Designing a Nanobody Against a Ferredoxin Subunit: Questions at the Interface

How does one small binding surface satisfy a target patch that is charged at its edges and greasy in between? The target is the ferredoxin subunit of a non-heme iron oxygenase from a Bacillota bacterium, a protein that passes electrons to its partner enzyme. On its surface, Lys14 and Arg32 offer positive charge, while Asp35, Glu59 and Asp97 offer negative charge. Among them lie Val15, Ala34, Phe37, Val95 and Val96, which prefer nonpolar company. A binder has to answer each charge without burying one against the grease.

The structures and the effects on binding described here are all computed, best read as a prediction model's reasonable guesses, and none has been measured.

Target sequence: MAEWIRLAEASEMKVGEARRFVVGNQAIALFRLADGFFAIGDRCSHAEASLAESDVDPEAGEVACHRHGARFDIRTGKNLSLPATRPVPRFPVRVVDGQVEVAIE

The binder is a nanobody, numbered sequentially along its chain. Three loops, CDR1, CDR2 and CDR3, do most of the touching, with help from the framework.

Starting nanobody sequence: EVQLVESGGGQVETGGSLRLSCQASGSYGRLIFEAWFRQRPGKEREFVATIDAADGDTTYGSSVKGRFTISRDNAKSTVYLQMNSLKPEDTAVYYCYALFDESSSWGQGTQVTVSS

Here is the predicted structure of the unmutated complex.
Amino acid sequence: MAEWIRLAEASEMKVGEARRFVVGNQAIALFRLADGFFAIGDRCSHAEASLAESDVDPEAGEVACHRHGARFDIRTGKNLSLPATRPVPRFPVRVVDGQVEVAIE
Amino acid sequence: EVQLVESGGGQVETGGSLRLSCQASGSYGRLIFEAWFRQRPGKEREFVATIDAADGDTTYGSSVKGRFTISRDNAKSTVYLQMNSLKPEDTAVYYCYALFDESSSWGQGTQVTVSS
Repeated sequence: MAEWIRLAEASEMKVGEARRFVVGNQAIALFRLADGFFAIGDRCSHAEASLAESDVDPEAGEVACHRHGARFDIRTGKNLSLPATRPVPRFPVRVVDGQVEVAIE
Repeated sequence: EVQLVESGGGQVETGGSLRLSCQASGSYGRLIFEAWFRQRPGKEREFVATIDAADGDTTYGSSVKGRFTISRDNAKSTVYLQMNSLKPEDTAVYYCYALFDESSSWGQGTQVTVSS
């Protein structure tokens, strides 16, 4: 069963903001977009770089890795451009009692 | 379950104004934020404006900033989009979105057509 872990107050994140969290052994990038909160693996699959500290395009729903510019879909973790050739993991997110929670399997 | 119903769409000439409304009804938790999105012909859905419930903070898409204003009437459970200085590029289906505790919803959309 998934375990839901509280990450952040929903009201404290603005559109285009990203935050890094470590839950167990998993580094997670949490993003706020205009249609909700989304969580993907924080480690860029091409290089050791933090996606939460990378360039967010909230209108496109994409993040560009700050090392080499590989783009990822924030909602799905899918790699969208070279040099990334693999996606990052995606994690379910919900808001309960004003708190953003992520599901860990 | 929550339902969002948009209204106020229609046809208007370039330079004109429209005001869209989106009313929430049904069963839902505490509102976290509301947003307007649009889908222009041949384009993907894009965000237009957001308003946060807690502090009323607003964010706008780059193409509408300065022309559109999002606001909310809490007593009527209604969010508005005031659209001024409309351009043909603003022609789209406009969608309301709301995130609540434990749920989210999209409206069915309302057509806005800006003629030259």

At the start, the binder's Asp52, Asp55 and Asp57 form salt bridges with target Lys14, and Asp52 also reaches Arg32. Phe33 lies over the stretch from Arg32 to Gly36, and CDR3 runs along Asp35, Val95 and Asp97. Each design below is compared with the incumbent, the best design so far.

1. Q: What happens when R30H and F33W in CDR1 join D57Y in CDR2? In the starting design, Arg30 grazes target Gly98, Phe33 packs against Arg32, Ala34, Asp35 and Gly36, and Asp57 pairs with Lys14. A: Predicted affinity rises, and all three substitutions carry forward. Trp33 now reaches Phe37 and hydrogen-bonds to the backbone of Ala34, and Tyr57 rests against Lys14 in place of the salt bridge. His30 has no steady contact, and Leu99 loses its packing on Phe37. The broader aromatic surface of Trp33 may help, but the three effects are not separated.

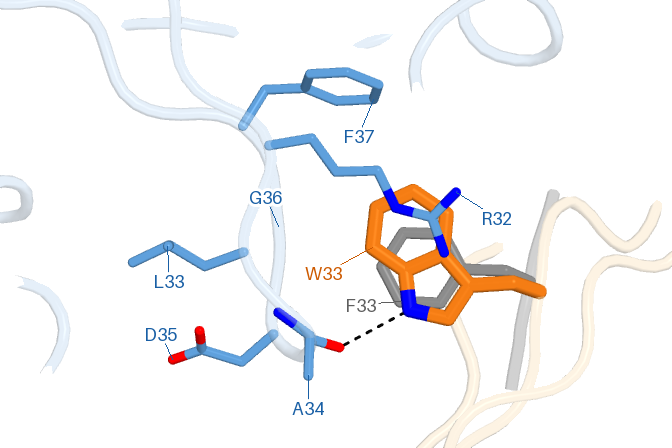
F33W, with the old side chain gray, the new one orange, and target residues Arg32 to Phe37 blue. These views use one predicted model apiece and draw its polar contacts as dashes; some don't hold up in repeat predictions, and the text doesn't count them.

2. Q: Can the CDR2 tip take a longer polar side chain, A54Q? The incumbent's Ala54 only grazes target Ser11. A: Predicted affinity falls sharply, and the incumbent stays. The model finds no dependable placement for this design, so new contacts cannot be read. Glutamine is much larger than alanine, and crowding near Ser11 is a plausible cause.

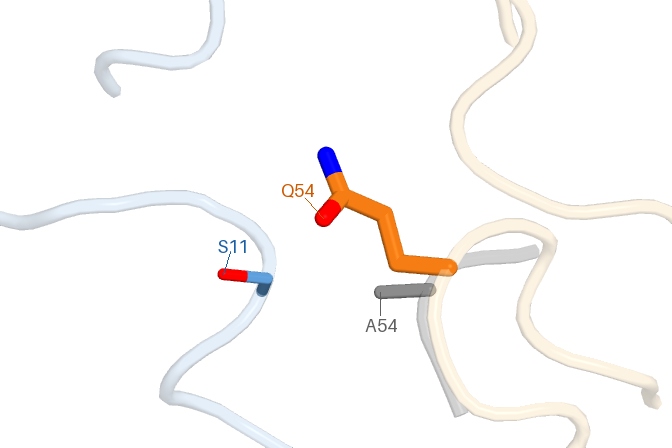
A54Q beside target Ser11.

3. Q: What does reversing a charge in CDR3 do, through D101R? Asp101 packs on target Asp97 and hydrogen-bonds through its side chain to the backbone of Asp97 and Gly98, though its charge matches that of Asp97. A: Predicted binding is reduced, and Asp101 is kept. Arg101 packs on Gly98 and bonds to Asp97 and Gly98 only backbone to backbone. Neighboring Glu102 loses its backbone bond to Val95 and its packing on Val96, while Ile32 gains Ser11. Easing the like-charge clash apparently does not repay the lost contacts.

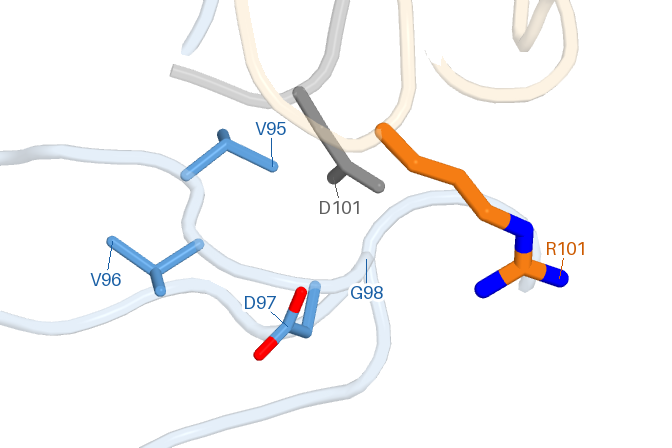
D101R near target residues Val95, Val96, Asp97 and Gly98.

4. Q: Is the charge at CDR2 position 55 needed, or will a polar side chain do, as in D55Q? Asp55 forms a salt bridge with target Lys14. A: The drop in predicted affinity is large, so Asp55 remains. No reliable pose emerges to show what Gln55 touches. Glutamine is neutral and cannot form that salt bridge, which is the likeliest reason.

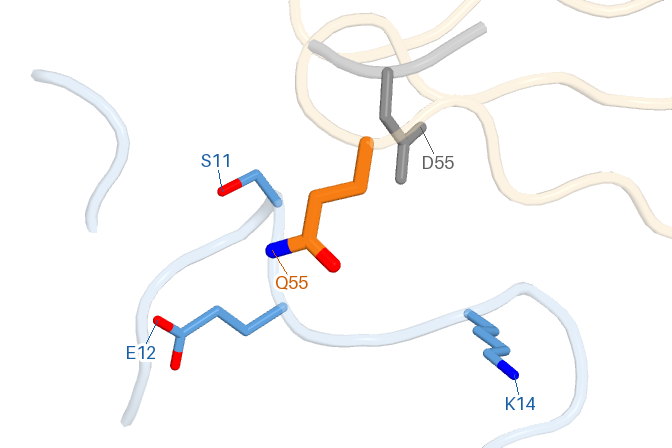
D55Q near target residues Ser11, Glu12 and Lys14.

5. Q: What if position 54 receives a small polar side chain instead, A54S? Ala54 still does no more than brush target Ser11. A: Predicted binding is improved, and Ser54 joins the incumbent. The listed contact is the same light touch on Ser11, so the contacts do not explain the gain. Serine is, at least, close to alanine in size.

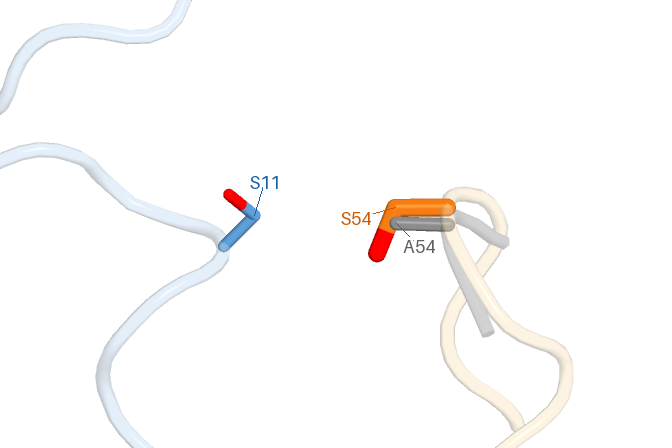
A54S beside target Ser11.

6. Q: How does the incumbent respond to I32M in CDR1 with S54G and Y57R in CDR2? Ile32 packs on target Val95, Ser54 grazes Ser11, and Tyr57 lies against Lys14. A: Predicted affinity falls far, and none of the three is kept. The modelled complex is too uncertain to give new contacts. Arg57 would put a positive charge near Lys14, a possible contributor, but the trio does not reveal which change matters most.

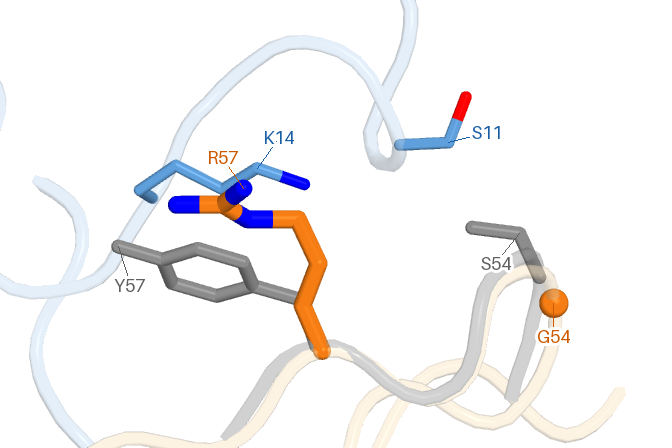
Y57R and S54G laid onto the earlier design's pose, with target Ser11 and Lys14.

7. Q: What follows from T59F in CDR2 together with Y97N and L99V in CDR3? Thr59 packs on target Val15; Tyr97 packs on Asp35 and hydrogen-bonds to its backbone; Leu99 lightly touches Phe37 and Val95. A: Predicted binding is strongly reduced, and the incumbent stands. The new side chains have no trustworthy position. Asn97 gives up an aromatic ring, which may hurt, though blame cannot be divided among the three.

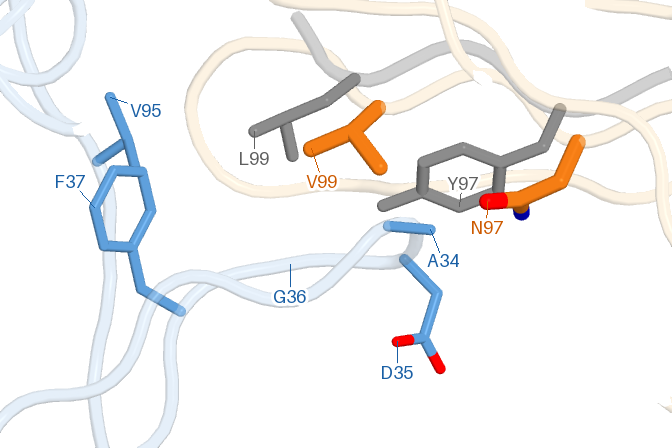
Y97N and L99V near target residues Ala34, Asp35, Gly36, Phe37 and Val95.

8. Q: Can nonpolar side chains be exchanged freely, as in I32V, Y57V and L99M? Ile32 packs on target Val95, Tyr57 on Lys14, and Leu99 makes faint contact with Phe37 and Val95. A: No: predicted affinity is much lower, and all three are dropped. The model offers no firm arrangement to inspect. Valine is smaller than either residue it replaces, so lost surface is one possibility, but no single change is isolated.

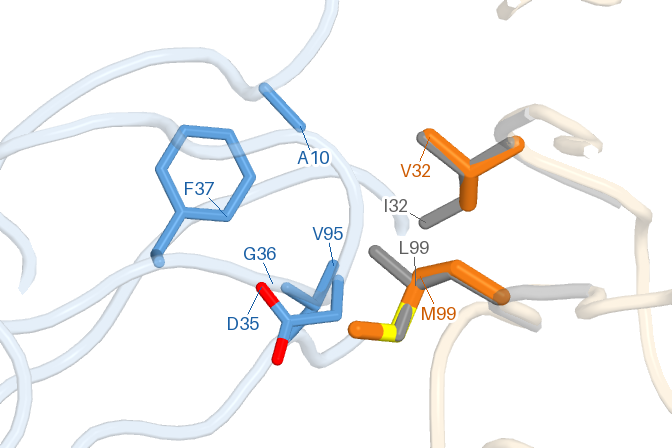
L99M and I32V laid onto the earlier design's pose, with target residues Ala10, Asp35, Gly36, Phe37 and Val95.

9. Q: What do D55Y, L99N and D101W do together? Asp55 pairs with target Lys14, Leu99 skims Phe37 and Val95, and Asp101 packs on Asp97 while bonding to the backbone of Asp97 and Gly98. A: Predicted binding is far weaker, and the incumbent is unchanged. Its new contacts remain unresolved. Tyr55 lacks the negative charge that meets Lys14, a likely part of the loss, but the other two changes may share it.

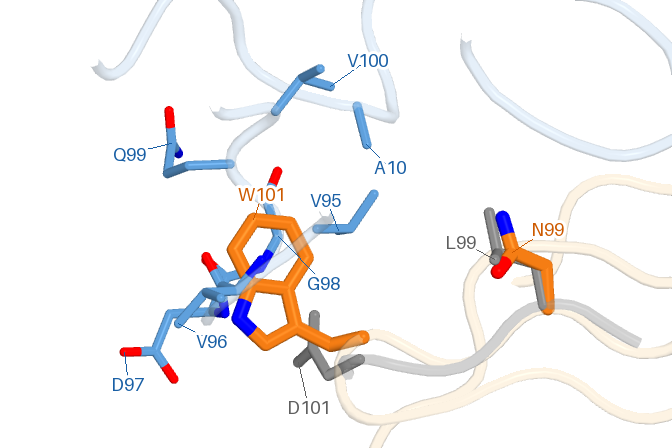
D101W and L99N laid onto the earlier design's pose, with target residues around Val95 to Gly98.

10. Q: Would an aromatic ring suit CDR3 position 99, through L99Y alone? Leu99 barely meets target Phe37 and Val95. A: Predicted binding is essentially unchanged, so Leu99 stays for now. Tyr99 does pack on Asp35, Gly36, Phe37 and Val95. Ile32 gains Ala10 and Trp33 gains Asp35, while Trp106 loses Asp35. More contacts bring no clear predicted benefit here.

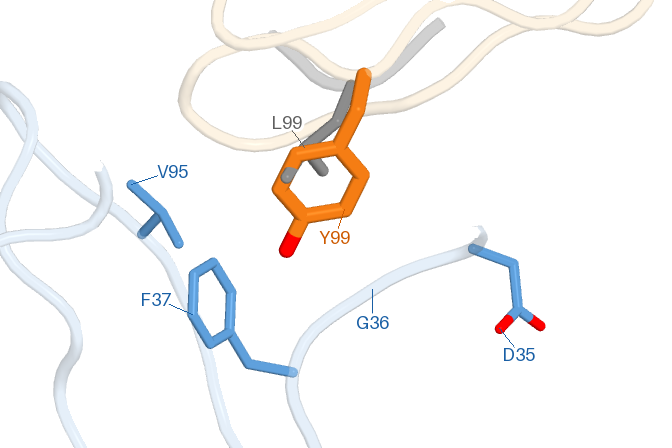
L99Y near target residues Asp35, Gly36, Phe37 and Val95.

11. Q: Does L99Y fare differently beside H30R and E34D in CDR1? Neither His30 nor Glu34 has a steady target contact, and Leu99 touches Phe37 and Val95 lightly. A: Predicted affinity rises, and all three substitutions carry forward. Tyr99 packs on Gly36, Phe37 and Val95, Arg30 grazes Asp97 and Gly98, and Asp34 still touches nothing steadily. Ile32 again gains Ala10 and Trp33 gains Asp35, while Trp106 loses Asp35. Arginine's positive charge suits nearby Asp97, but the gain cannot be assigned to it alone.

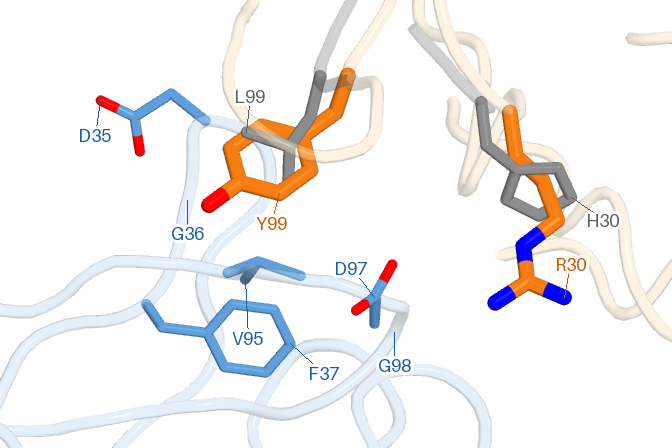
L99Y and H30R near target residues Asp35, Gly36, Phe37, Val95, Asp97 and Gly98.

12. Q: How much do R30K, Y97F and Y99H alter the incumbent? Arg30 grazes target Asp97 and Gly98, Tyr97 packs on Asp35 and bonds to its backbone, and Tyr99 packs on Gly36, Phe37 and Val95. A: Predicted binding is greatly reduced, and none is retained. The binder shifts, Lys30 finds no steady contact, Phe97 keeps only its packing on Asp35, and His99 keeps only Val95. Ile32 also loses Ala10. Phenylalanine has no hydroxyl to hydrogen-bond with, a probable cost, though one of several.

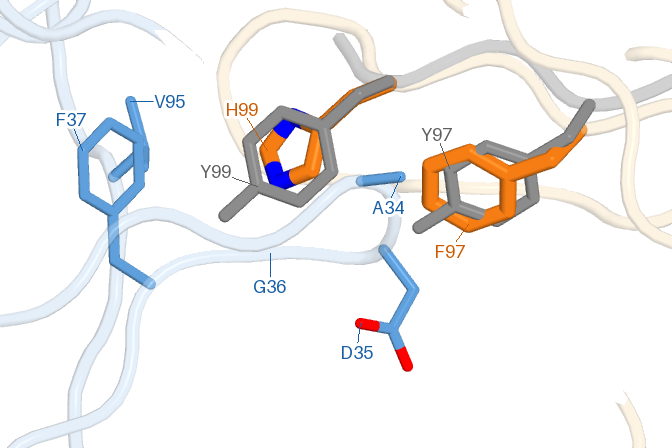
Y99H and Y97F near target residues Ala34, Asp35, Gly36, Phe37 and Val95.

13. Q: Are close chemical relatives acceptable in W33Y, T50I and D55E? Trp33 covers target Arg32 and Ala34 to Phe37 and bonds to the backbone of Ala34; Thr50 packs on Val15 and Ala34; Asp55 pairs with Lys14. A: Predicted affinity falls steeply, and the incumbent holds. Tyr33 packs only on Arg32 and Ala34, though it bonds to the backbone of Ala34 and Gly36. Ile50 loses Val15, and Glu55 has no steady contact. Arg30 gains a bond to the backbone of Asp97, but Ile32 loses Ala10, Phe47 loses Glu59 and Thr59 loses Val15. Glutamate keeps the charge but is longer, so size may matter at 55; the combined fall has no single proven cause.

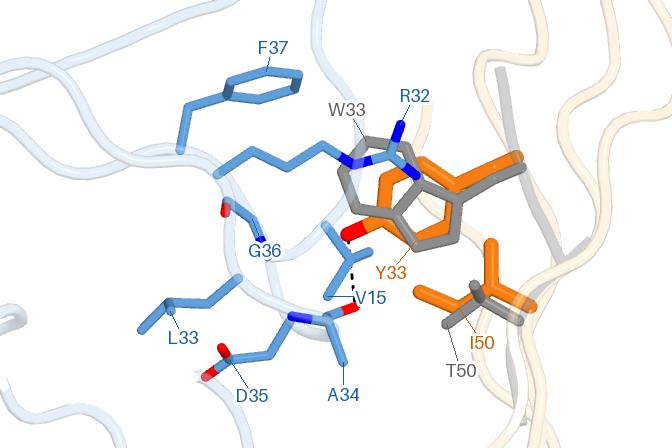
W33Y and T50I near target residues Val15 and Arg32 to Phe37.

14. Q: What becomes of the interface with D52H, T59D and Y97W? Asp52 forms salt bridges with target Lys14 and Arg32, Thr59 packs on Val15, and Tyr97 packs on Asp35 and bonds to its backbone. A: Predicted binding drops severely, and all three are rejected. The pose is too doubtful to show replacements for those contacts. Histidine lacks aspartate's negative charge, so the pairing with Lys14 and Arg32 probably suffers, but this trio cannot isolate that effect.

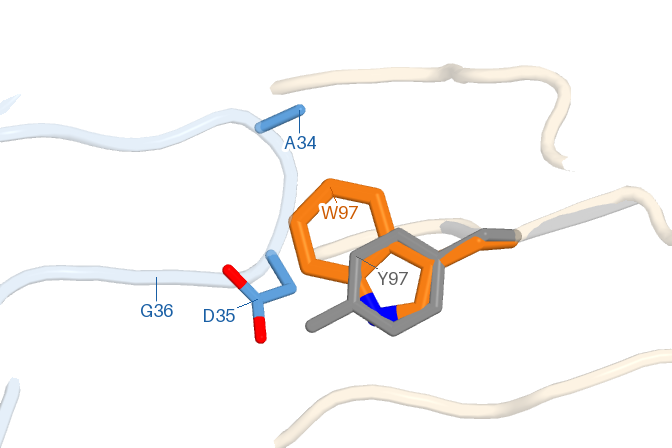
Y97W laid onto the earlier design's pose, with target residues Ala34, Asp35 and Gly36.

15. Q: Do W33Y, S54L and T59L make a workable set? Trp33 spans target Arg32 and Ala34 to Phe37, Ser54 brushes Ser11, and Thr59 packs on Val15. A: Predicted affinity is far lower, and the incumbent survives. No new contacts can be assigned with confidence. Leu54 is bulkier than serine and nonpolar beside Ser11, which may contribute alongside the other changes.

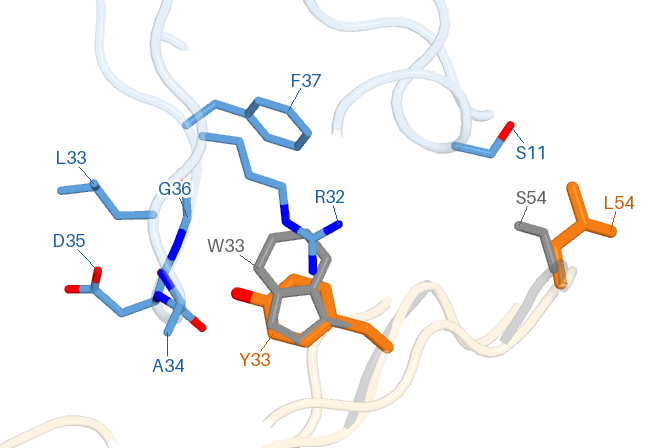
W33Y and S54L laid onto the earlier design's pose, with target Ser11 and Arg32 to Phe37.

16. Q: What happens with Y57D, Y99N and D101N? Tyr57 packs on target Lys14; Tyr99 packs on Gly36, Phe37 and Val95; Asp101 packs on Val96 and Asp97 and bonds to the backbone of Asp97 and Gly98. A: There is a large predicted loss, and nothing carries forward. The model leaves the new contacts unsettled. Asn99 is smaller and more polar than tyrosine, a poor match for Phe37 and Val95, but its share of the loss is unknown.

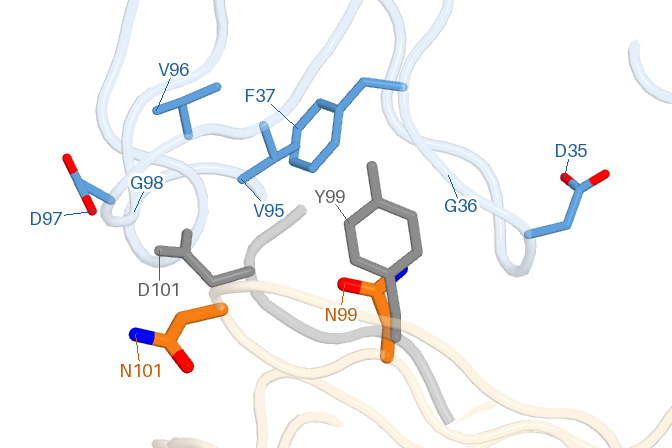
D101N and Y99N near target residues Asp35, Gly36, Phe37 and Val95 to Gly98.

17. Q: What does T59D do on its own? Thr59 packs on target Val15. A: Predicted binding is much reduced, and Thr59 stays. Asp59 scarcely meets Val15, while Phe47 loses Glu59 and Thr50 loses Ala34. A charged side chain is likely a poor neighbor for nonpolar Val15.

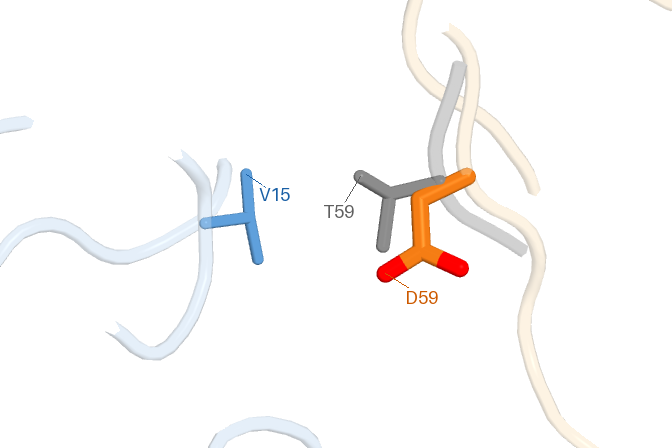
T59D beside target Val15.

The overall best is therefore the incumbent from the eleventh design. It differs from the start by F33W, E34D, A54S, D57Y and L99Y, with Arg30 restored, and its predicted affinity is far higher.

Final nanobody sequence: EVQLVESGGGQVETGGSLRLSCQASGSYGRLIWDAWFRQRPGKEREFVATIDASDGYTTYGSSVKGRFTISRDNAKSTVYLQMNSLKPEDTAVYYCYAYFDESSSWGQGTQVTVSS

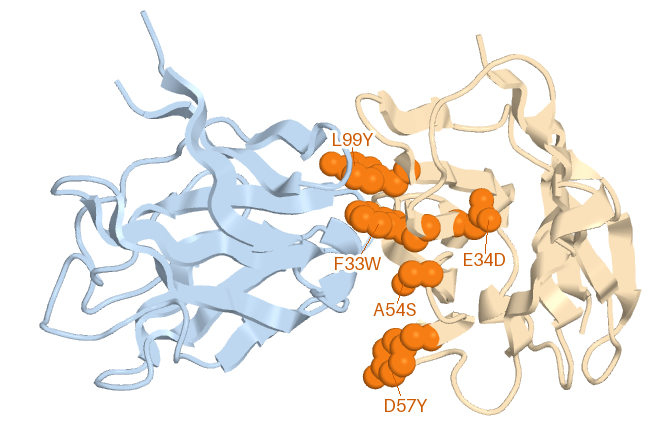
The whole final complex, target pale blue and binder pale orange, with side chains that differ from the start as orange spheres.

What, then, does this target want from a binder? The predictions favor negative charge facing Lys14 and Arg32. Asp55 has the clearest support, since glutamine alone costs much; Asp52 makes similar contacts, but its replacement was tested only in company. At 57, tyrosine belongs to the best design, though its own effect is not isolated.

For the stretch from Arg32 to Phe37, they favor a broad aromatic side chain at 33, with tryptophan in the best design. Tyr97 adds packing and a hydrogen bond at Asp35, and every design that replaces it does poorly, always with other changes. Tyr99 gains contacts with Phe37 and Val95 but, alone, no clear affinity. Ile32 suits Val95, with the same caution about combined changes.

Near Asp97 and Gly98, Asp101 is favored over arginine despite its like charge. Small side chains suit position 54: serine is favored over alanine, and glutamine is strongly disfavored. At 59, keep threonine beside Val15 and avoid aspartate. Above all, the predictions favor keeping matched charges and snug contacts over adding bulk or charge for its own sake.